# Mutating an antibody Fv against a plasmid activator protein

The target is the plasmid replication, integration and excision activator from Actinomycetes.

Target sequence: MAIQGPIPVTYAMVFPHGCYVVGEVEPVKDFDASAGGRFVQARDKQTGELVWQVAVMDGDPTLKPAQKTVAVKILAPVQPVPPQPMPGLPFTPVEFDGVSITPYVNAAGRLAYSIKVREMHAPRQNAQPVQTASSKASAGRDAA

Starting Fv, with each chain numbered sequentially: VH: EVQLVQSGAEVKKPGASVKVSCKASGYFIFMFVHYWVRQAPGQGLEWIGEIYQEEDKTNFNEKFKSRATLTVDTSTSTAYLELSSLRSEDTAVYYCARDSPQPYWGQGTLVTVSS VL: DIQMTQSPSSLSASVGDRVTITCKASQNIGSELAWFQQKPGKAPKGLIYSASSLYSGVPSRFSGSGSGTDFTLTISSLQPEDFATYYCQQQYTKTGTFGQGTKVEIK

Predicted complex (target, then binder):
């Protein structure tokens, strides 16, 4: 039996090795309210906000490739937009705010976690190199 | 590109089971609803059921609920339909399809049930 | 179960003809109706959803209309590639019942 209700956690507790967007942001189908090809977008039970999802690759190097990809659900009134890809890389590093998890028992009888977030954004040091207190932002302020 | 490639034709005897595979490419299979439809020779289309792996949900046409099993294996990006206690009227082409944003269909798998 | 009845079961038409196919639901389904095209030996292809909305990439000669129990698929100017069997599907309930099909033959 799965434990009910979301558990607030930090981003680092879920993705201590970071994560990368590897797919498109899609609306989540309300499976129970939808029929055939008719699409009804899900709403979060607690907040009533529309639910979106995106596939991310977990940065944990110990995971097998098939285990690295997870869905992250984003609660937002409009479709979230991923940050810009890093130059020369096929993947887009992201961080999330307002992270919560809901544990459940999956069809294989194993513990799994549903991941919900309130915001998706570039890492603090996004497409620009990290600037320390002793460094200058000679090109001016970043746009994230 | 989105593609659904199904397993090859099967010949089965009454009372046996069949497991049809549907390999997905171009997207992450667990994030979408997949459904199955069959078409008996010279007949129309009949909806069987649907599966949403991300939320671990299935839904079936009552006609098939006692005999049909839908699964998704995310490690191989493959959806499966298993139909048990086969009868001659189960002879049909079986299609898998991905739901929204628009439907994508597999090429179909002929299952023939005869003695 | 909601029953879907198509008319006619088959028809013959010439290239350039306007073709109309009807679909009747056994109960009110609002606008929750889709149309599919199936060519011999091929999987079905979606044409129309929500009674009148075209799927991406579907030619504008296809149109759908109706609500409640009576629905129509229209091909405004039949092309050689349009010979096929056409199915309606109610999308009001989860089982998604199909009509029995209408075969369109081109002379």
């Amino acid at each position: 039996m799965a434990i009910q209700g979301p558990i607030p956690v930090t981003y680092a507790m879920v993705f201590p090795h970071g994560c990368y967007v590897v797919g498109e942001v899609e609306p989540v189908k309300d499976f129970d309210a939808s029929a055939g090809g008719r699409f009804v977008q899900a709403r979060d039970k607690q907040t009533g906000e529309l639910v979106w999802q995106v596939a991310v690759m977990d940065g944990d190097p110990t995971l097998k490739p098939a285990q690295k990809t997870v869905a992250v659900k984003i609660l937002a009134p409009v479709q979230p937009v991923p940050p810009q890809p890093m130059p020369g890389l096929p993947f887009t590093p992201v961080e999330f705010d307002g992270v919560s998890i809901t544990p459940y028992v999956n069809a294989a009888g194993r513990l799994a976690y549903s991941i919900k977030v309130r915001e998706m954004h570039a890492p603090r040091q996004n497409a620009q190199p990290v600037q320390t207190a002793s460094s200058k932002a000679s090109a001016g302020r970043d746009a994230a | 590109e989105v593609q659904l490639v199904q397993s090859g034709a099967e010949v089965k005897k009454p009372g046996a089971s069949v497991k049809v595979s549907c390999k997905a490419s171009g997207y992450f299979i667990f994030m979408f609803v997949h459904y199955w439809v069959r078409q008996a020779p010279g007949q129309g289309l009949e909806w069987i059921g649907e599966i949403y792996q991300e939320e671990d949900k299935t839904n079936f046409n009552e006609k098939f609920k006692s005999r049909a099993t839908l699964t998704v294996d995310t490690s191989t990006s493959t959806a499966y339909l298993e139909l048990s206690s086969l009868r001659s009227e189960d002879t049909a082409v079986y299609y898998c399809a991905r739901d929204s944003p628009q439907p994508y269909w597999g090429q179909g798998t002929l299952v023939t049930v005869s003695s | 179960d909601i029953q879907m009845t198509q008319s006619p079961s088959s028809l013959s038409a010439s290239v350039g003809d306007r073709v109309t196919i009807t679909c009747k639901a056994s109960q009110n389904i609002g606008s929750e109706l889709a149309w599919f095209q199936q060519k011999p030996g091929k999987a079905p292809k979606g044409l129309i959803y929500s009674a009148s909305s075209l799927y991406s990439g579907v030619p504008s000669r296809f149109s759908g209309s109706g609500s409640g129990t009576d629905f129509t698929l229209t091909i405004s100017s039949l092309q050689p590639e349009d010979f096929a069997t056409y199915y309606c599907q109610q999308q009001y309930t989860k089982t998604g019942t199909f009509g029995q099909g209408t075969k369109v033959e081109i002379k």

All structures and binding effects described here are computed predictions, not laboratory measurements.

## The heavy-chain loops

What happens when the heavy-chain mutations Q53Y, D56V and P101E are made together in the starting design?

Result: The mutant ranks better and becomes the reference, the best design so far. None of the original residues has a steady target contact. Now, in CDR-H2, Tyr53 packs against target Ala107 and Val56 against Asn106 and Ala107, while Glu101 in CDR-H3 meets target Pro27 and Phe39. Heavy-chain Glu50 also gains a salt bridge to target Lys29, and light-chain Lys94 a backbone hydrogen bond to target Gly36. The broader interface probably helps, but no single mutation can be credited.

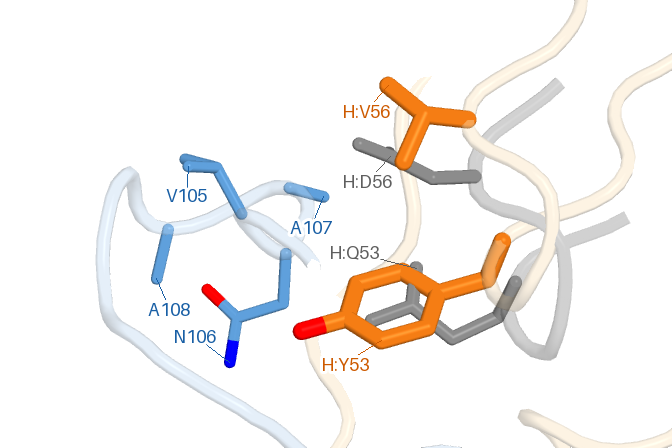
Heavy-chain D56V and Q53Y near target Asn106 and Ala107, with old side chains in gray, new ones in orange and the target in blue. Throughout, dashed lines are the polar contacts of just the one model drawn; the text counts only contacts that most of the models share.

What does heavy-chain V33A, in CDR-H1, do?

Result: It is predicted to improve binding and is carried forward. Alanine touches target Lys29 and Phe31 just as valine does, while heavy-chain Val56 loses target Asn106. The smaller side chain may relieve crowding, though the contacts themselves do not explain the gain.

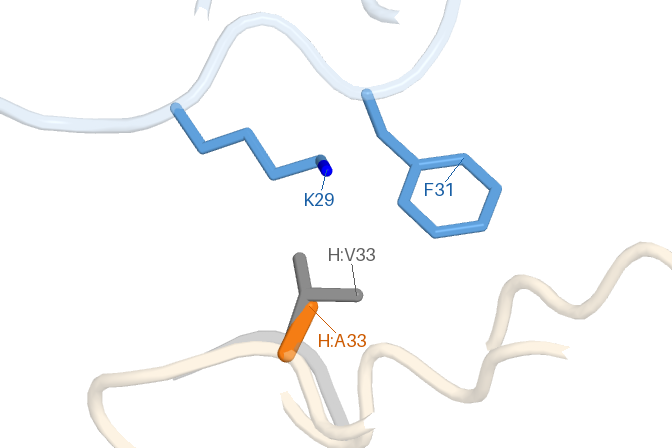
Heavy-chain V33A beside target Lys29 and Phe31.

## CDR-H1 and CDR-L3

How does heavy-chain F30L fare together with light-chain K94G and G96M?

Result: This mutant ranks far worse, and the reference stays. Light-chain Lys94 normally packs on target Asp32 and hydrogen-bonds to the backbone of Phe31, Asp32, Ser34 and Gly36. Glycine keeps none of those bonds, although light-chain Met96 now rests on target Gly36. In the heavy chain, Leu30 only grazes target Ala71, where phenylalanine packs, and Phe28 shifts from target Val22 toward Val70 and Ala71. Either loop could be responsible.

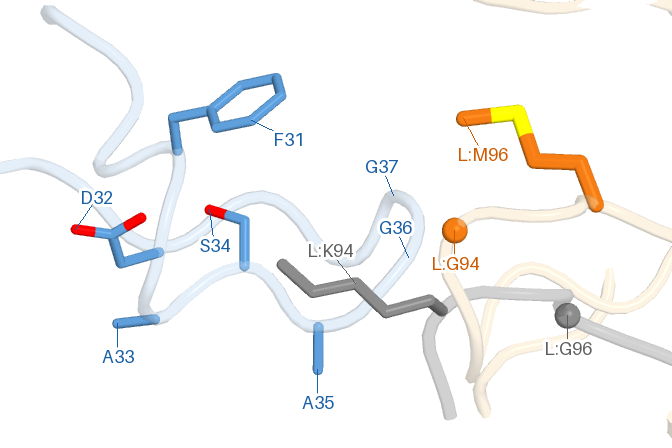
Light-chain K94G and G96M along the target loop from Phe31 to Gly37.

What about heavy-chain F30W and K57P combined with light-chain K94R?

Result: The combination is predicted to impair binding severely and is dropped. No reliable bound arrangement emerges, so new contacts cannot be described. In the reference, heavy-chain Lys57 packs on target Phe31 and forms a salt bridge with Asp32, a bridge proline cannot make. Tryptophan may be too bulky beside target Ala71, and arginine may not reproduce the lysine's hydrogen bonds, but these are guesses.

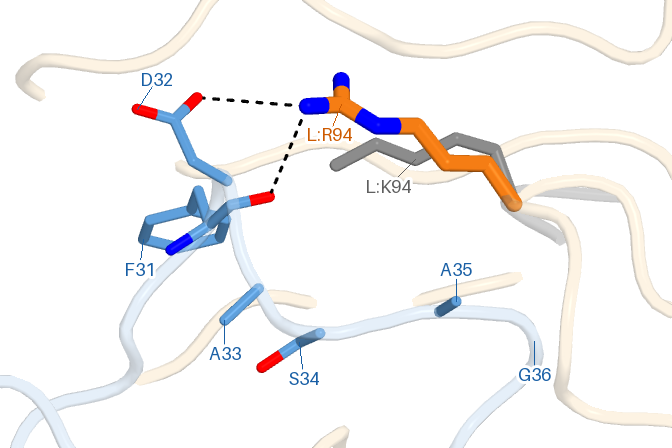
Light-chain K94R with the target loop from Phe31 to Gly36.

## The margins of CDR-H2 and CDR-L3

Does heavy-chain I51R, in CDR-H2, change the picture?

Result: The ranking is about the same, so the reference is kept. Isoleucine only brushes target Phe31, and arginine only brushes Ala107, which may be why so different a side chain matters so little. Heavy-chain Ala33 loses its packing on target Lys29 and Phe31 without evident cost.

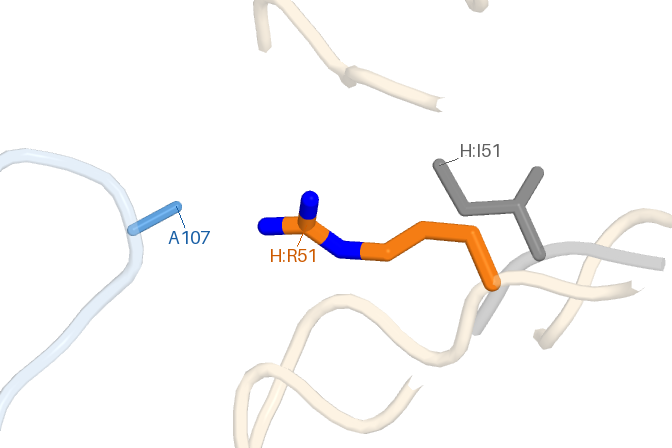
Heavy-chain I51R near target Ala107.

What follows from removing a hydroxyl in CDR-L3 with light-chain Y92F?

Result: Predicted binding is essentially unchanged, and the mutation is not kept. Tyrosine makes glancing contact with target Ala35, and phenylalanine with Ala35 and Arg38. The hydroxyl appears to have no partner on the target.

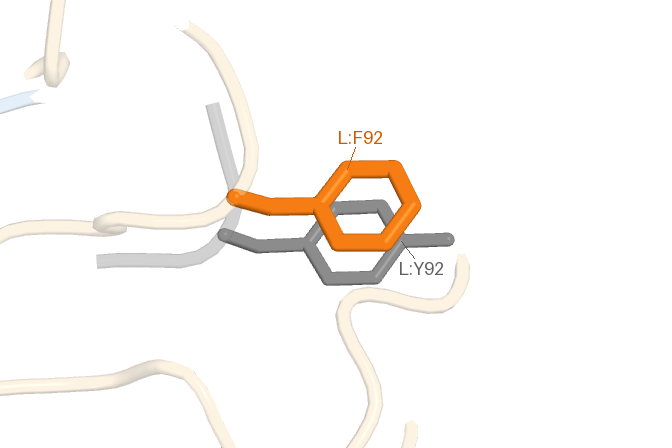
Light-chain Y92F, with no target residue close enough to be drawn.

## The target's strands and neighbouring loops

What is the effect of heavy-chain M31Q, in CDR-H1?

Result: The mutant ranks worse and is set aside. Methionine lies across the target strand residues Gln53, Val54 and Ala55, and its backbone hydrogen-bonds to Gln53. Glutamine keeps both interactions with Gln53 but loses Val54 and Ala55, while heavy-chain Ala33 slips off target Lys29. The two side chains are similar in length, so a polar amide probably suits this nonpolar patch less well than a thioether does.

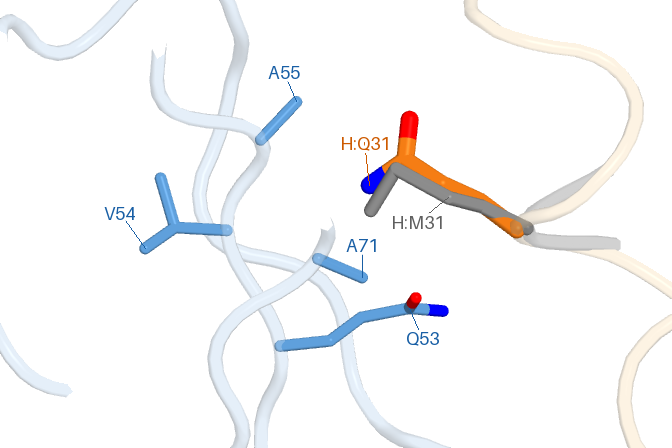
Heavy-chain M31Q by target Gln53, Val54, Ala55 and Ala71.

How does heavy-chain Y53F compare with the reference?

Result: The two rank about level, and tyrosine stays. Both rings pack against target Ala107, whose methyl side chain offers a hydroxyl nothing to bond with.

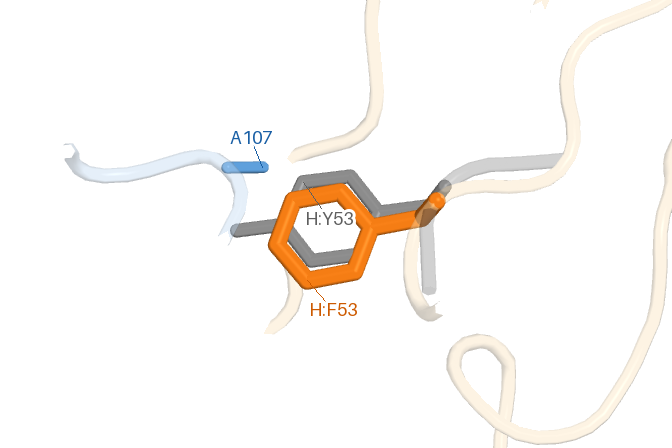
Heavy-chain Y53F next to target Ala107.

What happens with heavy-chain E101N, in CDR-H3?

Result: No clear change in binding is predicted, so glutamate remains. It packs on target Pro27 and Phe39, which the shorter, neutral asparagine hardly reaches. Neither the charge nor close packing here seems essential.

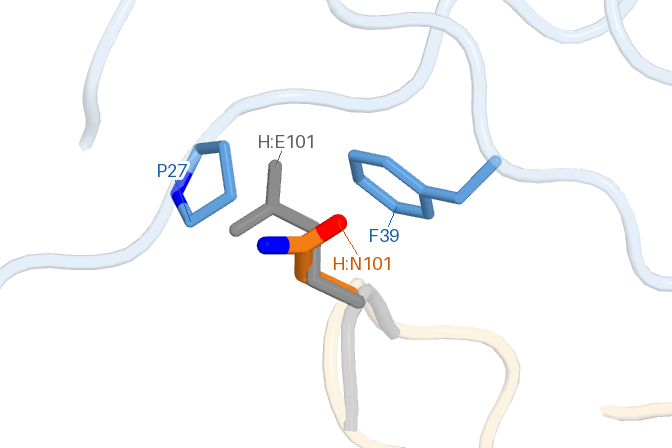
Heavy-chain E101N near target Pro27 and Phe39.

Where do heavy-chain F30L, Y52F and R98T together leave the design?

Result: They are predicted to impair binding greatly and are discarded. Leu30 has no steady contact to replace the packing of Phe30 on target Ala71. Heavy-chain Phe28 leaves target Val22 and Ala55 for Val70 and Ala71. Phe52 still meets target Phe31, and neither Arg98 nor Thr98 steadily touches the target.

Both mutants containing F30L show Phe28 shifting, which suggests that Phe30 helps seat CDR-H1. F30L is not tested alone, however, and Arg98 could support the antibody's own loop structure.

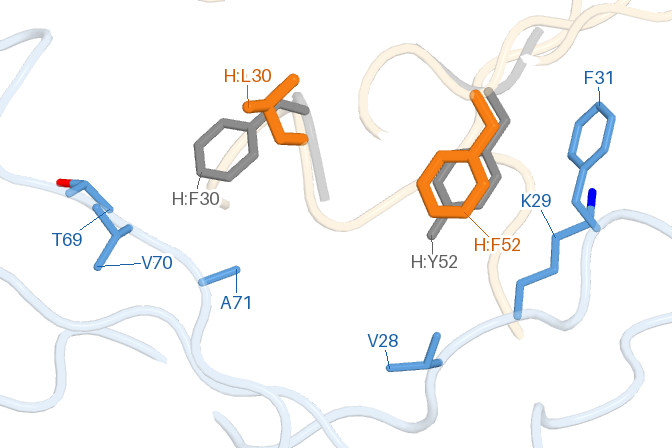
Heavy-chain Y52F and F30L with target Phe31, Thr69, Val70 and Ala71.

## CDR-H2 and CDR-H3

What does heavy-chain Y52L do on its own?

Result: It ranks about the same and is not adopted. Leucine packs on target Phe31 as tyrosine does, though heavy-chain Ala33 loses target Lys29. A nonpolar surface seems sufficient here, with or without a ring.

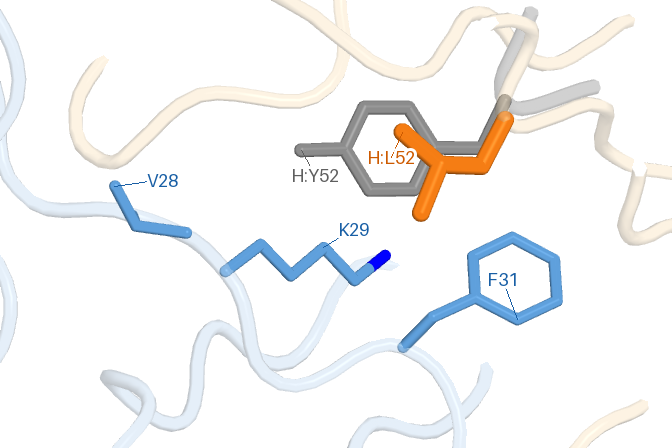
Heavy-chain Y52L beside target Val28, Lys29 and Phe31.

And one position along, what of heavy-chain Y53L?

Result: Predicted binding holds steady, as does the reference. Leucine gives up the tyrosine's contact with target Ala107. In the heavy chain, Glu54 gains a hydrogen bond to target Ser114, and Ala33 loses target Lys29 and Phe31. Either these changes offset each other or the ring contributes little.

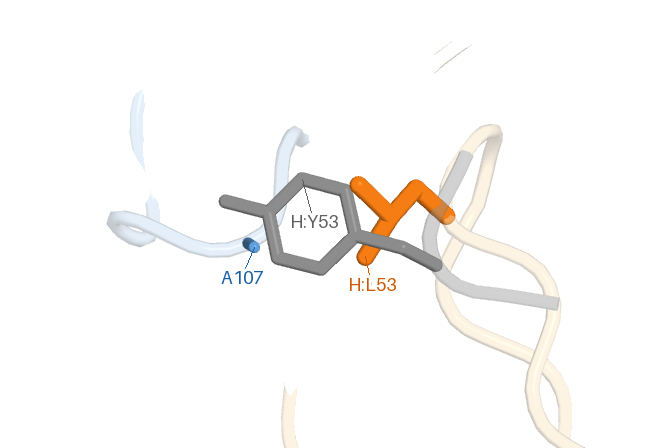
Heavy-chain Y53L near target Ala107.

How does the interface respond to heavy-chain D99T, in CDR-H3?

Result: The mutant is roughly tied with the reference, which stays. Threonine gives up the aspartate's salt bridge to target Lys29 but packs on Lys29 and Gly37. Heavy-chain Tyr35 and Val56 gain contacts with target Gly37 and Asn106, respectively, and heavy-chain Glu55 forms a salt bridge with target Lys73. Light-chain Lys94 loses its bond to target Gly36. The aspartate's bridge looks replaceable, perhaps because heavy-chain Glu50 also pairs with Lys29.

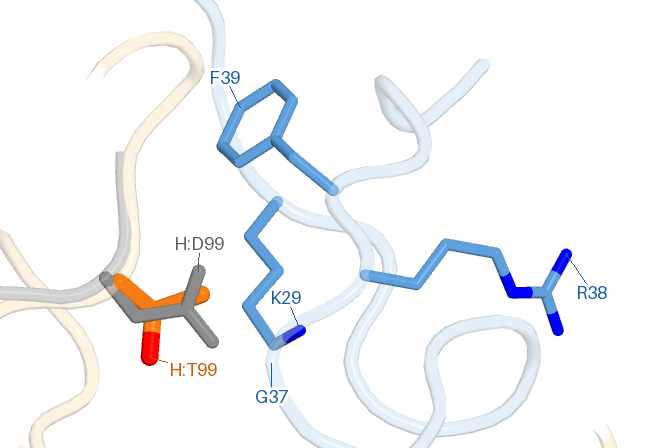
Heavy-chain D99T among target Lys29, Gly37, Arg38 and Phe39.

## The target's Val22 patch and its Lys29 loop

What comes of heavy-chain F28N and Y53M with light-chain K94T?

Result: The mutant ranks far worse and is not kept. Heavy-chain Phe28 covers target Val22, Ala55 and Thr69, whereas the small, polar asparagine only skims that area. Light-chain Thr94 loses the lysine's hydrogen bonds and merely brushes target Ser34, Ala35 and Gly36. Heavy-chain Met53 retains target Ala107, and that position tolerates other substitutions. F28N and K94T are therefore the likelier causes, although their effects cannot be separated.

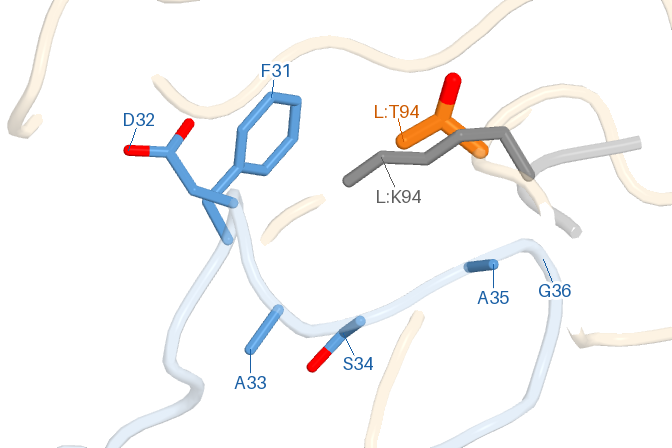
Light-chain K94T along the target loop from Phe31 to Gly36.

How does heavy-chain F28Y fare alone?

Result: Its rank is much the same, and phenylalanine is retained. Tyrosine covers the same target residues, Val22, Ala55 and Thr69. The shared ring probably does the work, with room to spare for a hydroxyl.

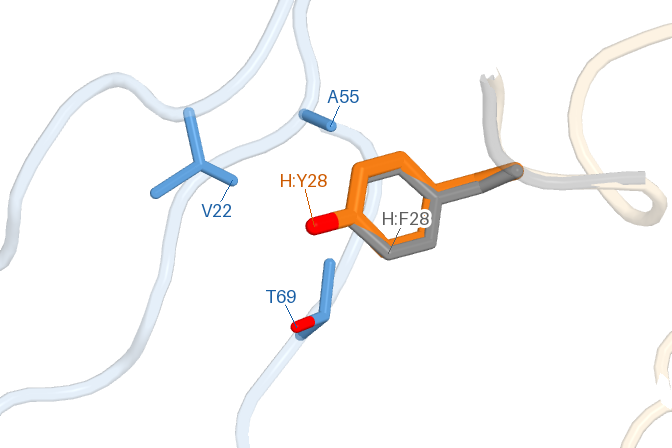
Heavy-chain F28Y against target Val22, Ala55 and Thr69.

What happens when heavy-chain D99G removes that CDR-H3 side chain?

Result: The mutation is predicted to improve binding, and the mutant becomes the reference. The aspartate's packing and salt bridge with target Lys29 give way to a hydrogen bond from the glycine backbone. Heavy-chain Tyr35, Val56 and Lys57 gain packing on target Gly37, Asn106 and Asp32, respectively. The contact of heavy-chain Ala33 with target Lys29 is lost, as is the bond from light-chain Lys94 to target Gly36.

Threonine also removes the charge and brings some of the same contacts, yet gives no gain. Glycine's small size or flexibility may be what lets the backbone meet Lys29.

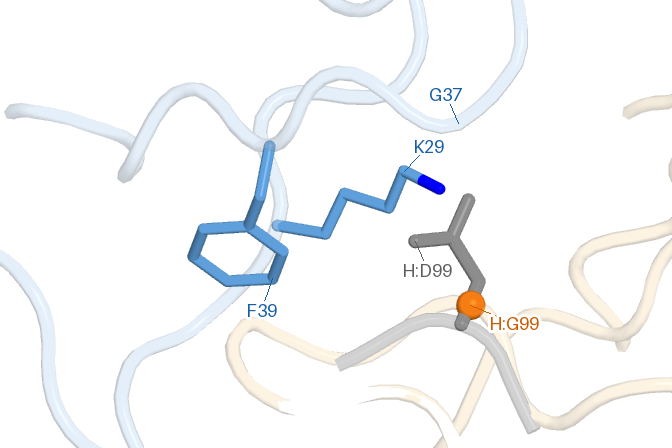
Heavy-chain D99G with target Lys29, Gly37 and Phe39.

## The whole interface

The best design carries heavy-chain V33A, Q53Y, D56V, D99G and P101E, with an unchanged light chain. It ranks far better than the start, and its interface is predicted with confidence.

Final sequence: VH: EVQLVQSGAEVKKPGASVKVSCKASGYFIFMFAHYWVRQAPGQGLEWIGEIYYEEVKTNFNEKFKSRATLTVDTSTSTAYLELSSLRSEDTAVYYCARGSEQPYWGQGTLVTVSS VL: DIQMTQSPSSLSASVGDRVTITCKASQNIGSELAWFQQKPGKAPKGLIYSASSLYSGVPSRFSGSGSGTDFTLTISSLQPEDFATYYCQQQYTKTGTFGQGTKVEIK

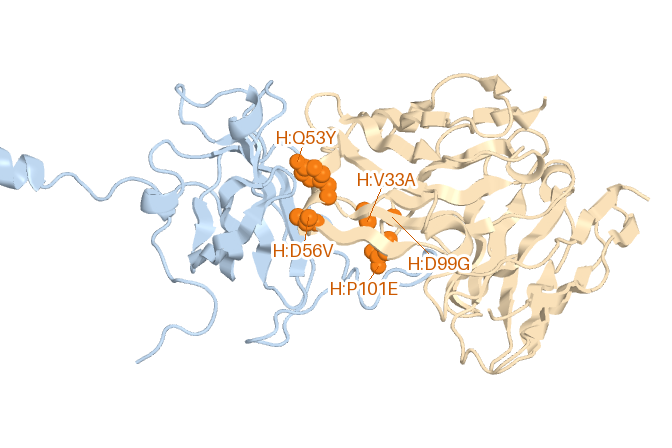
The final complex, with the target in pale blue, the binder in pale orange and side chains that differ from the start as orange spheres.

## What this target wants from a binder

The predictions favor nonpolar cover over the target patch formed by Val22, Val54, Ala55 and Thr69 to Ala71. The heavy chain supplies it with phenylalanine or tyrosine at 28, phenylalanine at 30 and methionine at 31.

Along the target loop from Lys29 to Arg38, they favor small heavy-chain residues at 33 and 99, namely alanine and glycine, and tyrosine or leucine at 52 against target Phe31. The best model also pairs charges: heavy-chain Glu50 with target Lys29, heavy-chain Lys57 with target Asp32, and light-chain Glu32 with target Arg38. Light-chain Lys94 hydrogen-bonds to this loop's backbone.

Heavy-chain Tyr53, Val56 and Glu101 are favored as a set that extends the interface, though 53 and 101 accept substitutes, as do heavy-chain 51 and light-chain 92.

The predictions disfavor polar glutamine at heavy-chain 31. They also argue for caution in removing the ring at heavy-chain 28 or replacing heavy-chain Phe30, heavy-chain Lys57 or light-chain Lys94. Every mutant that does so ranks far worse, though always with other mutations alongside.